# Editing a minibinder against a rosid glycosyl transferase family 1 domain-containing protein

Target sequence: MGYSPNDLVIAIVGSEFLYRGLWLEHSLILRALRPLFPDNLVESEPNFHIKIMLLSRDSTSNYSVAVEAIALNLNYPRGVVKHVTVSDDVDSVLRTADVVIYGSFLEEQSFPEILTKAMCLEKLVIAPDLSNIRKYVDDRVNGYLFPKEIY

Starting binder sequence: MRRIFIYLKIFAEAFAELIEEYKPVYEKAEEGDDEEVEEAIEEVDKDQVELYREMRRKMREAAEEEEEEQ

Here is the predicted structure of the unmutated complex.
Amino acid sequence: MGYSPNDLVIAIVGSEFLYRGLWLEHSLILRALRPLFPDNLVESEPNFHIKIMLLSRDSTSNYSVAVEAIALNLNYPRGVVKHVTVSDDVDSVLRTADVVIYGSFLEEQSFPEILTKAMCLEKLVIAPDLSNIRKYVDDRVNGYLFPKEIY
Amino acid sequence: MRRIFIYLKIFAEAFAELIEEYKPVYEKAEEGDDEEVEEAIEEVDKDQVELYREMRRKMREAAEEEEEEQ
């Protein structure tokens, strides 16, 4: 993966059925995360070692090119954001991450499989407070839920 | 360390608001008509439409290069 032991790695995941053709979620996530990084990131800053990894099942190079374009357009420091293609061995990629952000608000009937894997690997999960998610994620115990107002 | 959690909470609230605003755009993206998607983006965030166009162009260029190599 190319990360150092001192890096804090944030993995961005979404619904496996929505990765294809919906990279707009990744753009919005990166837009929301941008303030973590000051314009002049130096090693003395506490957030200097934060890295972002976007996971998808898309094995084509076009998602990697899109992710790089988004990061450049948002003025991310070089080397902070990268796309990682996953296939059958998602666990090895998730082991690299310290934090997993689930960035989809779609109402699903079941708990997302990728979050199940992240929790089995004892990763910090950050996800929306949806009914299917709160069944298994206890806020501030095994994850962090951000509120979603119900009408 | 506490700073990062505060920041991630702010991220979560901002992202939730963005997703809610962009739901019509996601619905149009499922239909696959690029022009309708761009119109939906303009109704929500005019500055975002230019980024969307650039990303779509780069994705098409990358796909064409892969097809030519095969």

Every structure and effect on binding described here is a computed prediction, presumably a sensible estimate, but not a measurement.

## K to Y at position 9, D to Q at position 45

The variant with both edits ranks worse than the starting design, which remains the running best. The edits remove charges from the binder's first helix and a loop, but neither design is placed reliably on the target, so contacts cannot explain the loss.

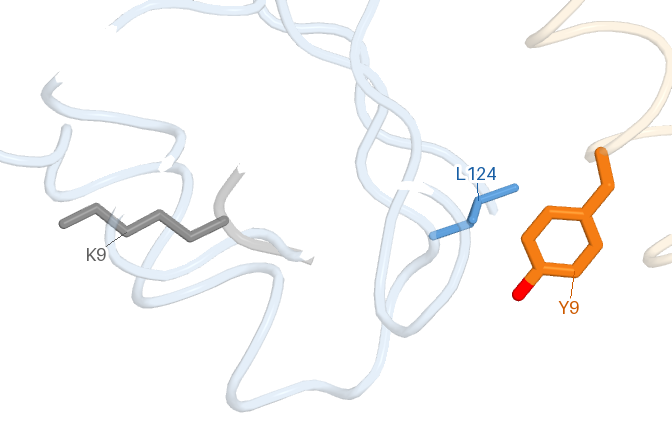
K to Y at position 9 near target L124, with the old side chain gray, the new one orange and target residues blue. The close-ups each come from a single predicted structure, whose polar contacts are dashed; the description keeps to bonds found in a majority of the models.

## Q to H at position 48

This edit leaves predicted affinity about level and is not kept. Binder H48, in the third helix, now has a modelled contact with target R31, though it brings no evident benefit.

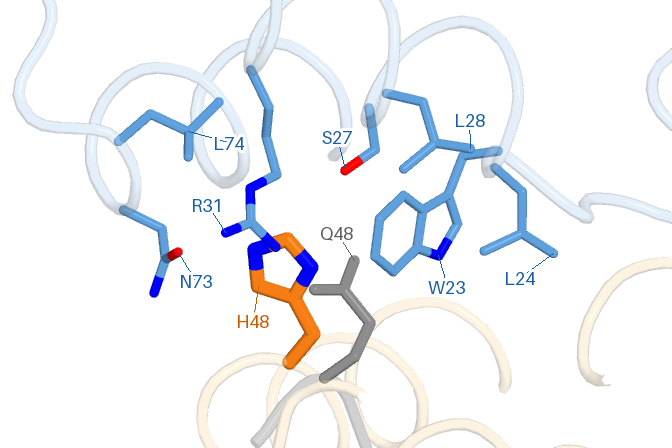
Q to H at position 48, with target L24, S27 and R31.

## A to Y at position 12, Y to K at position 26, Y to I at position 52

Together these edits are computed to be unfavorable. The binder gains one aromatic ring and gives up two, but its placement is too uncertain to suggest a cause.

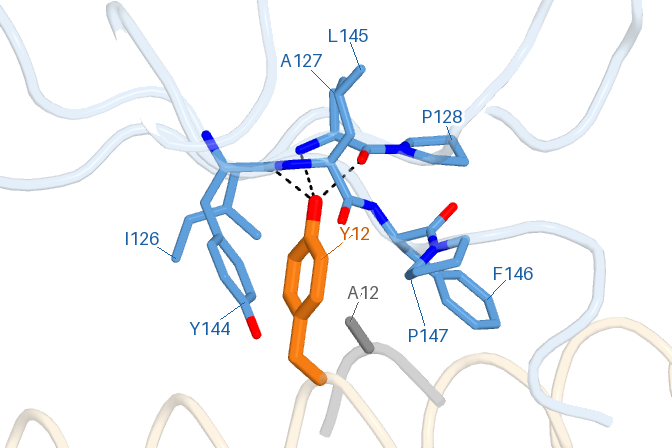
A to Y at position 12, with target Y144, F146 and P147.

## F to L at position 11

Predicted affinity decreases with this single edit. No dependable contacts are available, although the result suggests that this first-helix position prefers a ring to a smaller aliphatic side chain.

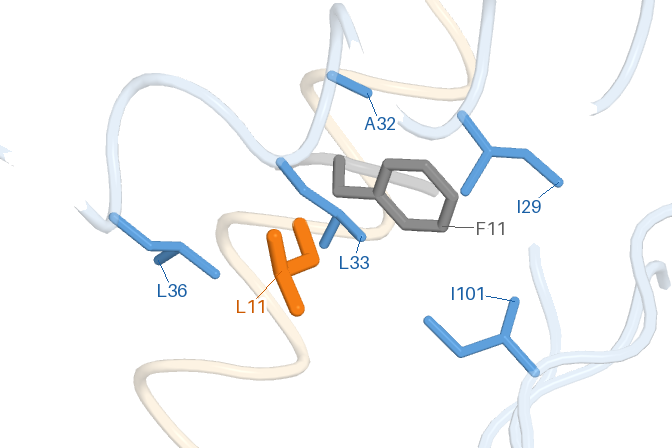
F to L at position 11, with target I29, L33 and I101.

## F to I at position 11, R to Y at position 56, A to L at position 63

This variant also ranks worse, and its docking is unresolved. Losing the binder's F11 ring again fits the previous result, but the two third-helix edits could contribute.

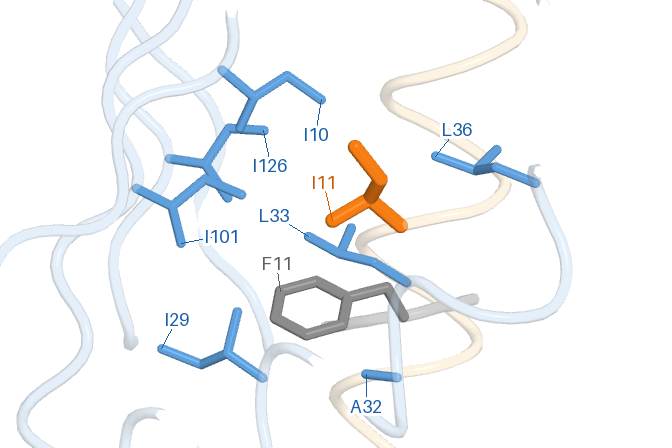
F to I at position 11, with target L33, I101 and I126.

## R to F at position 3, L to H at position 51

The ranking hardly moves with this pair, so the starting design is still the running best. Without a trustworthy arrangement of the complex, neither new ring can be assigned a partner.

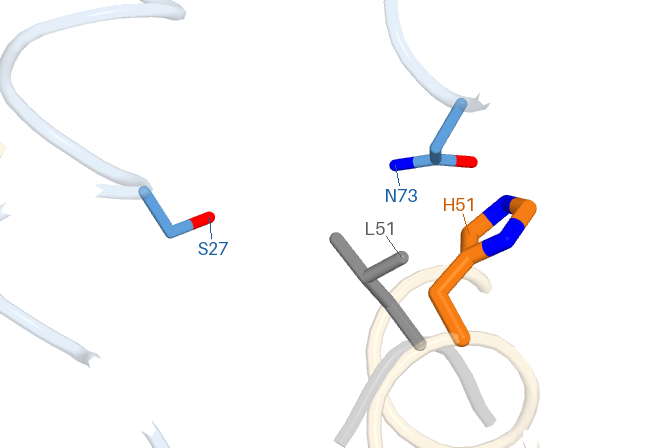
L to H at position 51, with target S27 and N73.

## F to Y at position 15, A to S at position 16, E to R at position 50

Predicted affinity increases, and all three edits enter the running best. The binder now takes a defined position, with its Y15 lying against target L28, I29, A32, F105 and F146 and hydrogen bonding to the backbone of target G103. Tyrosine plausibly suits this pocket because the ring covers nonpolar surface while the hydroxyl finds a polar partner.

Binder S16 only grazes the target, and binder R50 makes no lasting contact. The new tyrosine is thus the likeliest contributor, although it is not tested alone.

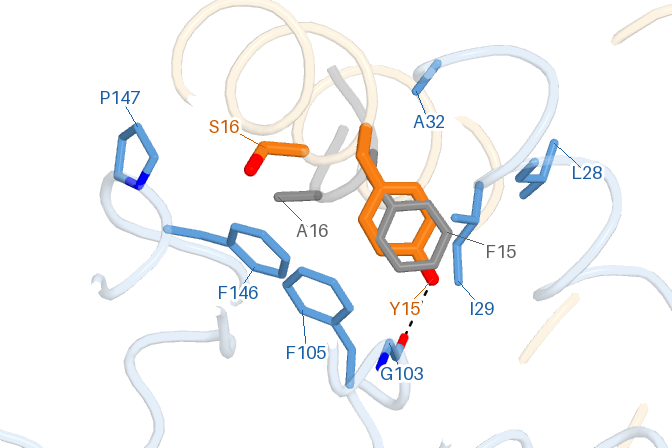
F to Y at position 15 and A to S at position 16, with target L28, G103, F105 and F146.

## A to Y at position 12, E to N at position 66

Predicted affinity is essentially unchanged, and neither edit is retained. Binder Y12 keeps the alanine's contact with target F146 and reaches P147, while binder F5 meets target Y144. However, binder N66 loses the glutamate's hydrogen bond to target S61, so gains and losses may cancel.

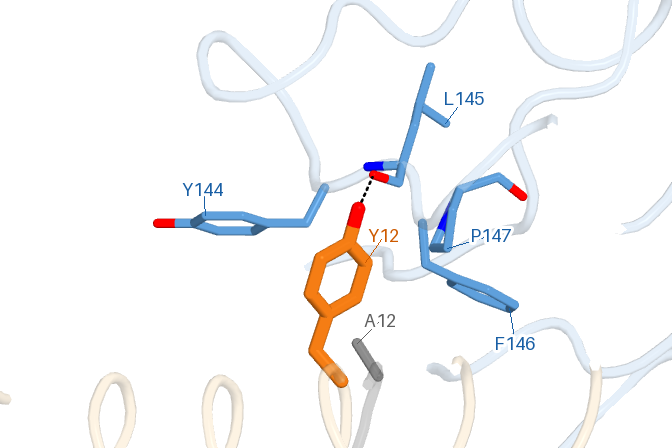
A to Y at position 12, with target Y144, F146 and P147.

## L to E at position 8, E to R at position 20, Q to H at position 48

This combination is predicted to stabilize the complex and becomes the running best. Binder E8 rests on target I126, as the leucine does, and adds Y144. Nearby, binder I4 gains target L124, and binder F5 gains target R140 and Y144.

Binder H48 trades the glutamine's hydrogen bonds to target S27 and R31 for contact with L24, while binder R20 merely brushes target I150. Closer seating of the start of the first helix may explain the gain, but no single edit can be credited.

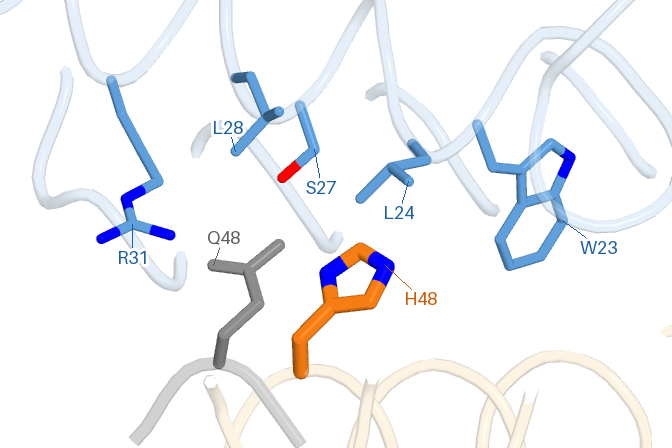
Q to H at position 48, with target L24, S27 and R31.

## L to V at position 51

The valine variant ranks better and is carried forward. Although smaller than leucine, binder V51 keeps target I70 and N73 and adds L74. Elsewhere, binder H48 shifts from target L24 to R31, and binder K23 and K58 reach target Y151 and V65, respectively. A shorter side chain may let the third helix settle more snugly.

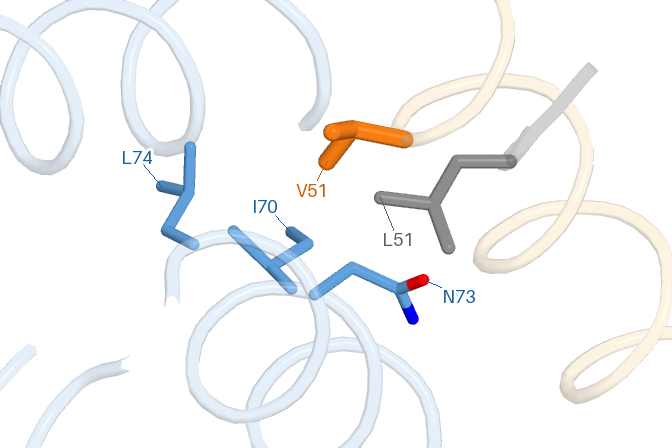
L to V at position 51, with target I70, N73 and L74.

## Y to N at position 22, K to A at position 58, E to D at position 68

Predicted affinity is far lower with these edits. Binder Y22 covers target L24 and L28, whereas the small, polar asparagine reaches only L28. Binder A58 keeps target V65 but loses A69, and binder position 68 has no persistent partner in either form. Reduced nonpolar packing probably outweighs the new contacts, which include a hydrogen bond from binder H48 to target R31.

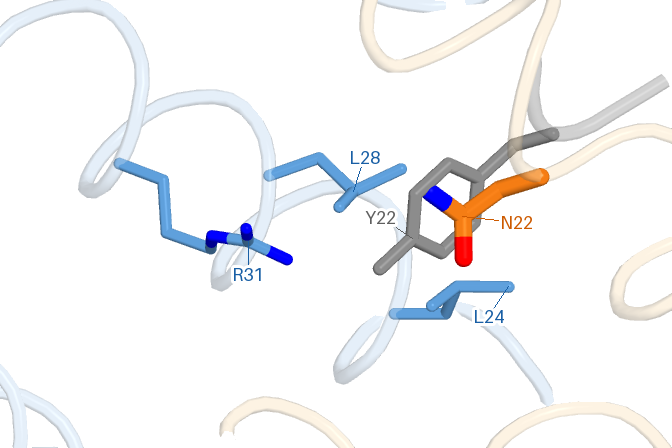
Y to N at position 22, with target L24, L28 and R31.

## Y to N at position 22, E to D at position 68

These two edits are predicted to destabilize the complex greatly, and the binder can no longer be placed with confidence. A large loss therefore does not require the edit at position 58. Removing the ring from the target's two leucines is the likelier cause, though the aspartate's effect is not separated.

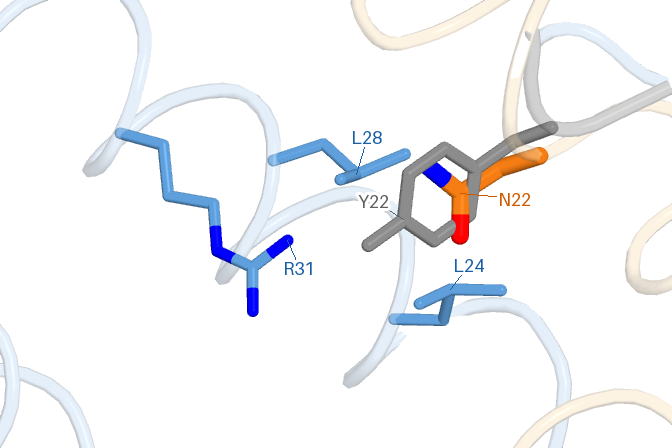
Y to N at position 22, shown beside target L24 and L28.

## Y to I at position 15

On its own, this edit ranks far worse, leaving no reliable binding geometry. Isoleucine is hydrophobic, but it presumably cannot span the pocket between target L28, F105 and F146, and it has no hydroxyl to offer target G103. The result does not distinguish loss of the ring from loss of the hydrogen bond.

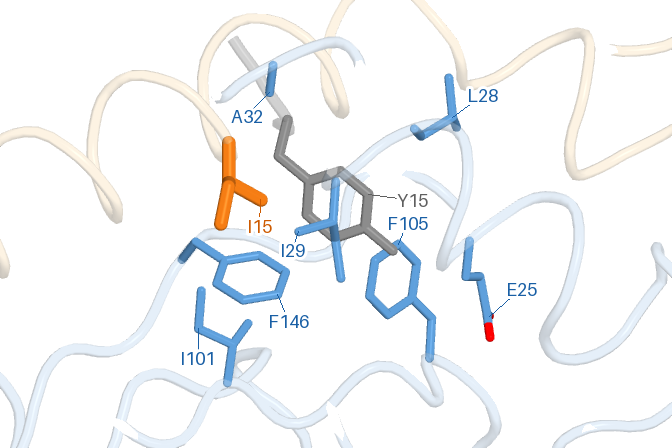
Y to I at position 15, with target L28, F105 and F146.

## I to P at position 10, F to L at position 11, Y to F at position 15

The three edits are computed to be strongly unfavorable, and the docking becomes uncertain. In the running best, binder I10 lies on target P35 and L36, while binder F11 sits among target I29, A32, L33, I101, I126 and F146. Proline may distort the helix, leucine may underfill that pocket, and phenylalanine cannot make the hydrogen bond to target G103. Any of these could contribute.

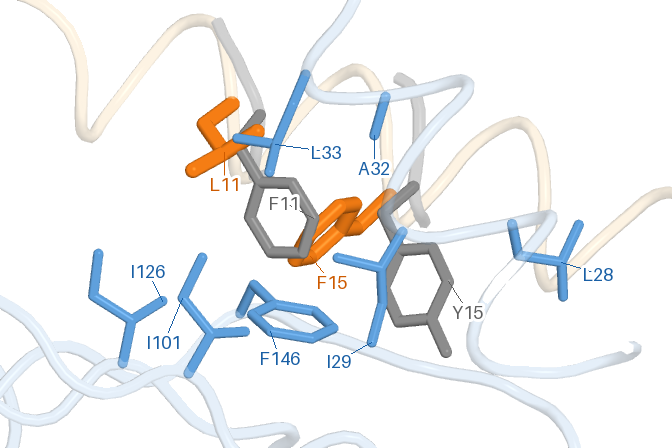
Y to F at position 15 and F to L at position 11, with target I29, A32, I101 and F146.

## M to F at position 59

Predicted affinity is lower with phenylalanine, so methionine stays. Both touch target N62 and Y63, but the ring exchanges target A66 for W23. A flexible side chain may follow this surface more easily than a rigid one.

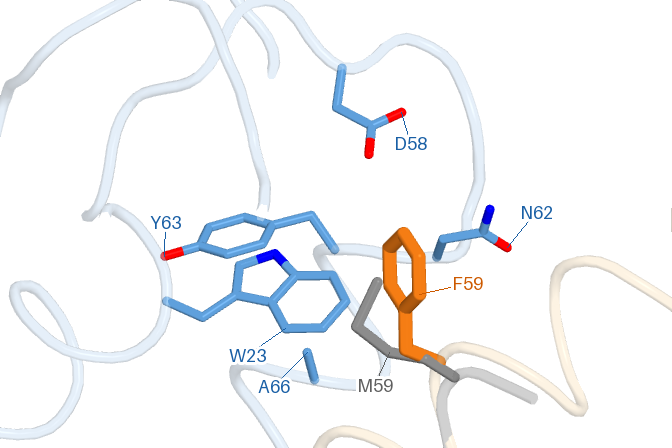
M to F at position 59, with target W23, N62, Y63 and A66.

## I to V at position 4, Y to F at position 22

This pair is computed to be favorable and joins the running best. Binder V4 retains target L8, V99 and L124, and binder F22 retains target L24 and L28, which suggests that position 22 needs its ring more than its hydroxyl. Binder H48 gains a hydrogen bond to target R31 but leaves L28, and binder K58 leaves target V65. These mixed shifts do not clearly explain the gain.

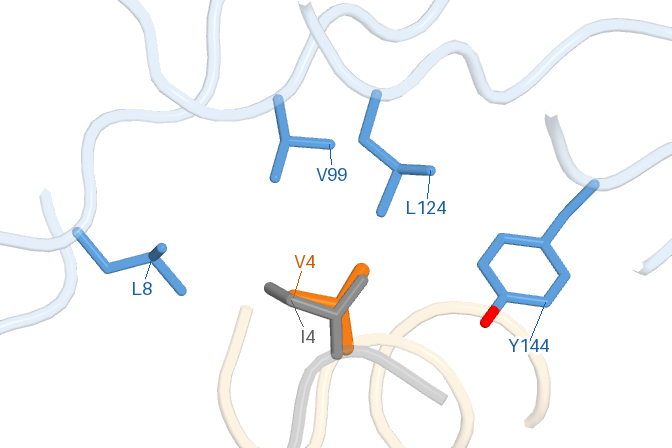
I to V at position 4, with target L8, V99 and L124.

## F to S at position 5, E to D at position 68

Predicted affinity decreases sharply, and both edits are discarded. Binder F5 lies against target R140 and Y144, whose flat groups suit an aromatic neighbor, whereas serine holds neither. A new contact between binder Y26 and target E25 does not compensate. Binder position 68 again has no stable partner, so the lost ring is the more plausible cause, although every variant carrying D68 ranks far worse and none isolates it.

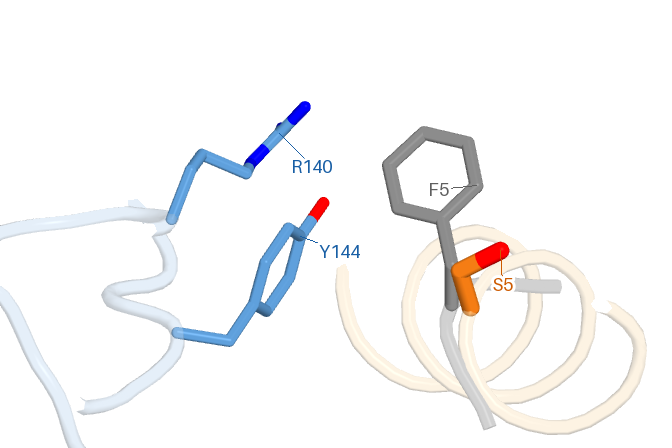
F to S at position 5, with target R140 and Y144.

## The accumulated edits and what the target favors

The best design overall is the variant that introduces V4 and F22, and it also carries E8, Y15, S16, R20, H48, R50 and V51. It ranks far better than the start and has a confidently predicted interface.

Final binder sequence: MRRVFIYEKIFAEAYSELIREFKPVYEKAEEGDDEEVEEAIEEVDKDHVRVYREMRRKMREAAEEEEEEQ

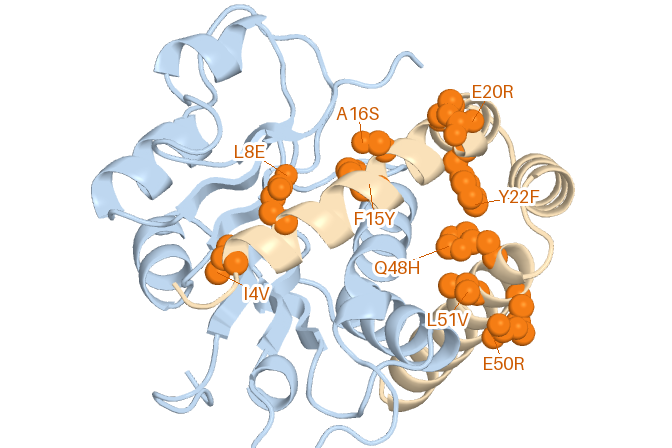
The final complex, with the target pale blue, the binder pale orange and side chains that differ from the start as orange spheres.

The predictions favor a first helix that presents a row of aromatic side chains. Binder F5 covers target R140 and Y144, binder F11 fills the hydrophobic pocket around target I101, and binder F22 lies on target L24 and L28. Between these last two rings, binder Y15 combines packing with a hydrogen bond to the backbone of target G103.

Elsewhere, the preferred binder has compact valines at positions 4 and 51 and a flexible methionine at 59. Its H48 hydrogen bonds to target S27 and R31, its R50 to target N73 and its E66 to target S61, while its D45 forms a salt bridge with target R31. The separate value of these polar contacts is not established.

The predictions argue against replacing the first-helix rings with smaller side chains, even hydrophobic ones, and against phenylalanine at position 59. Proline within the first helix is probably also best avoided.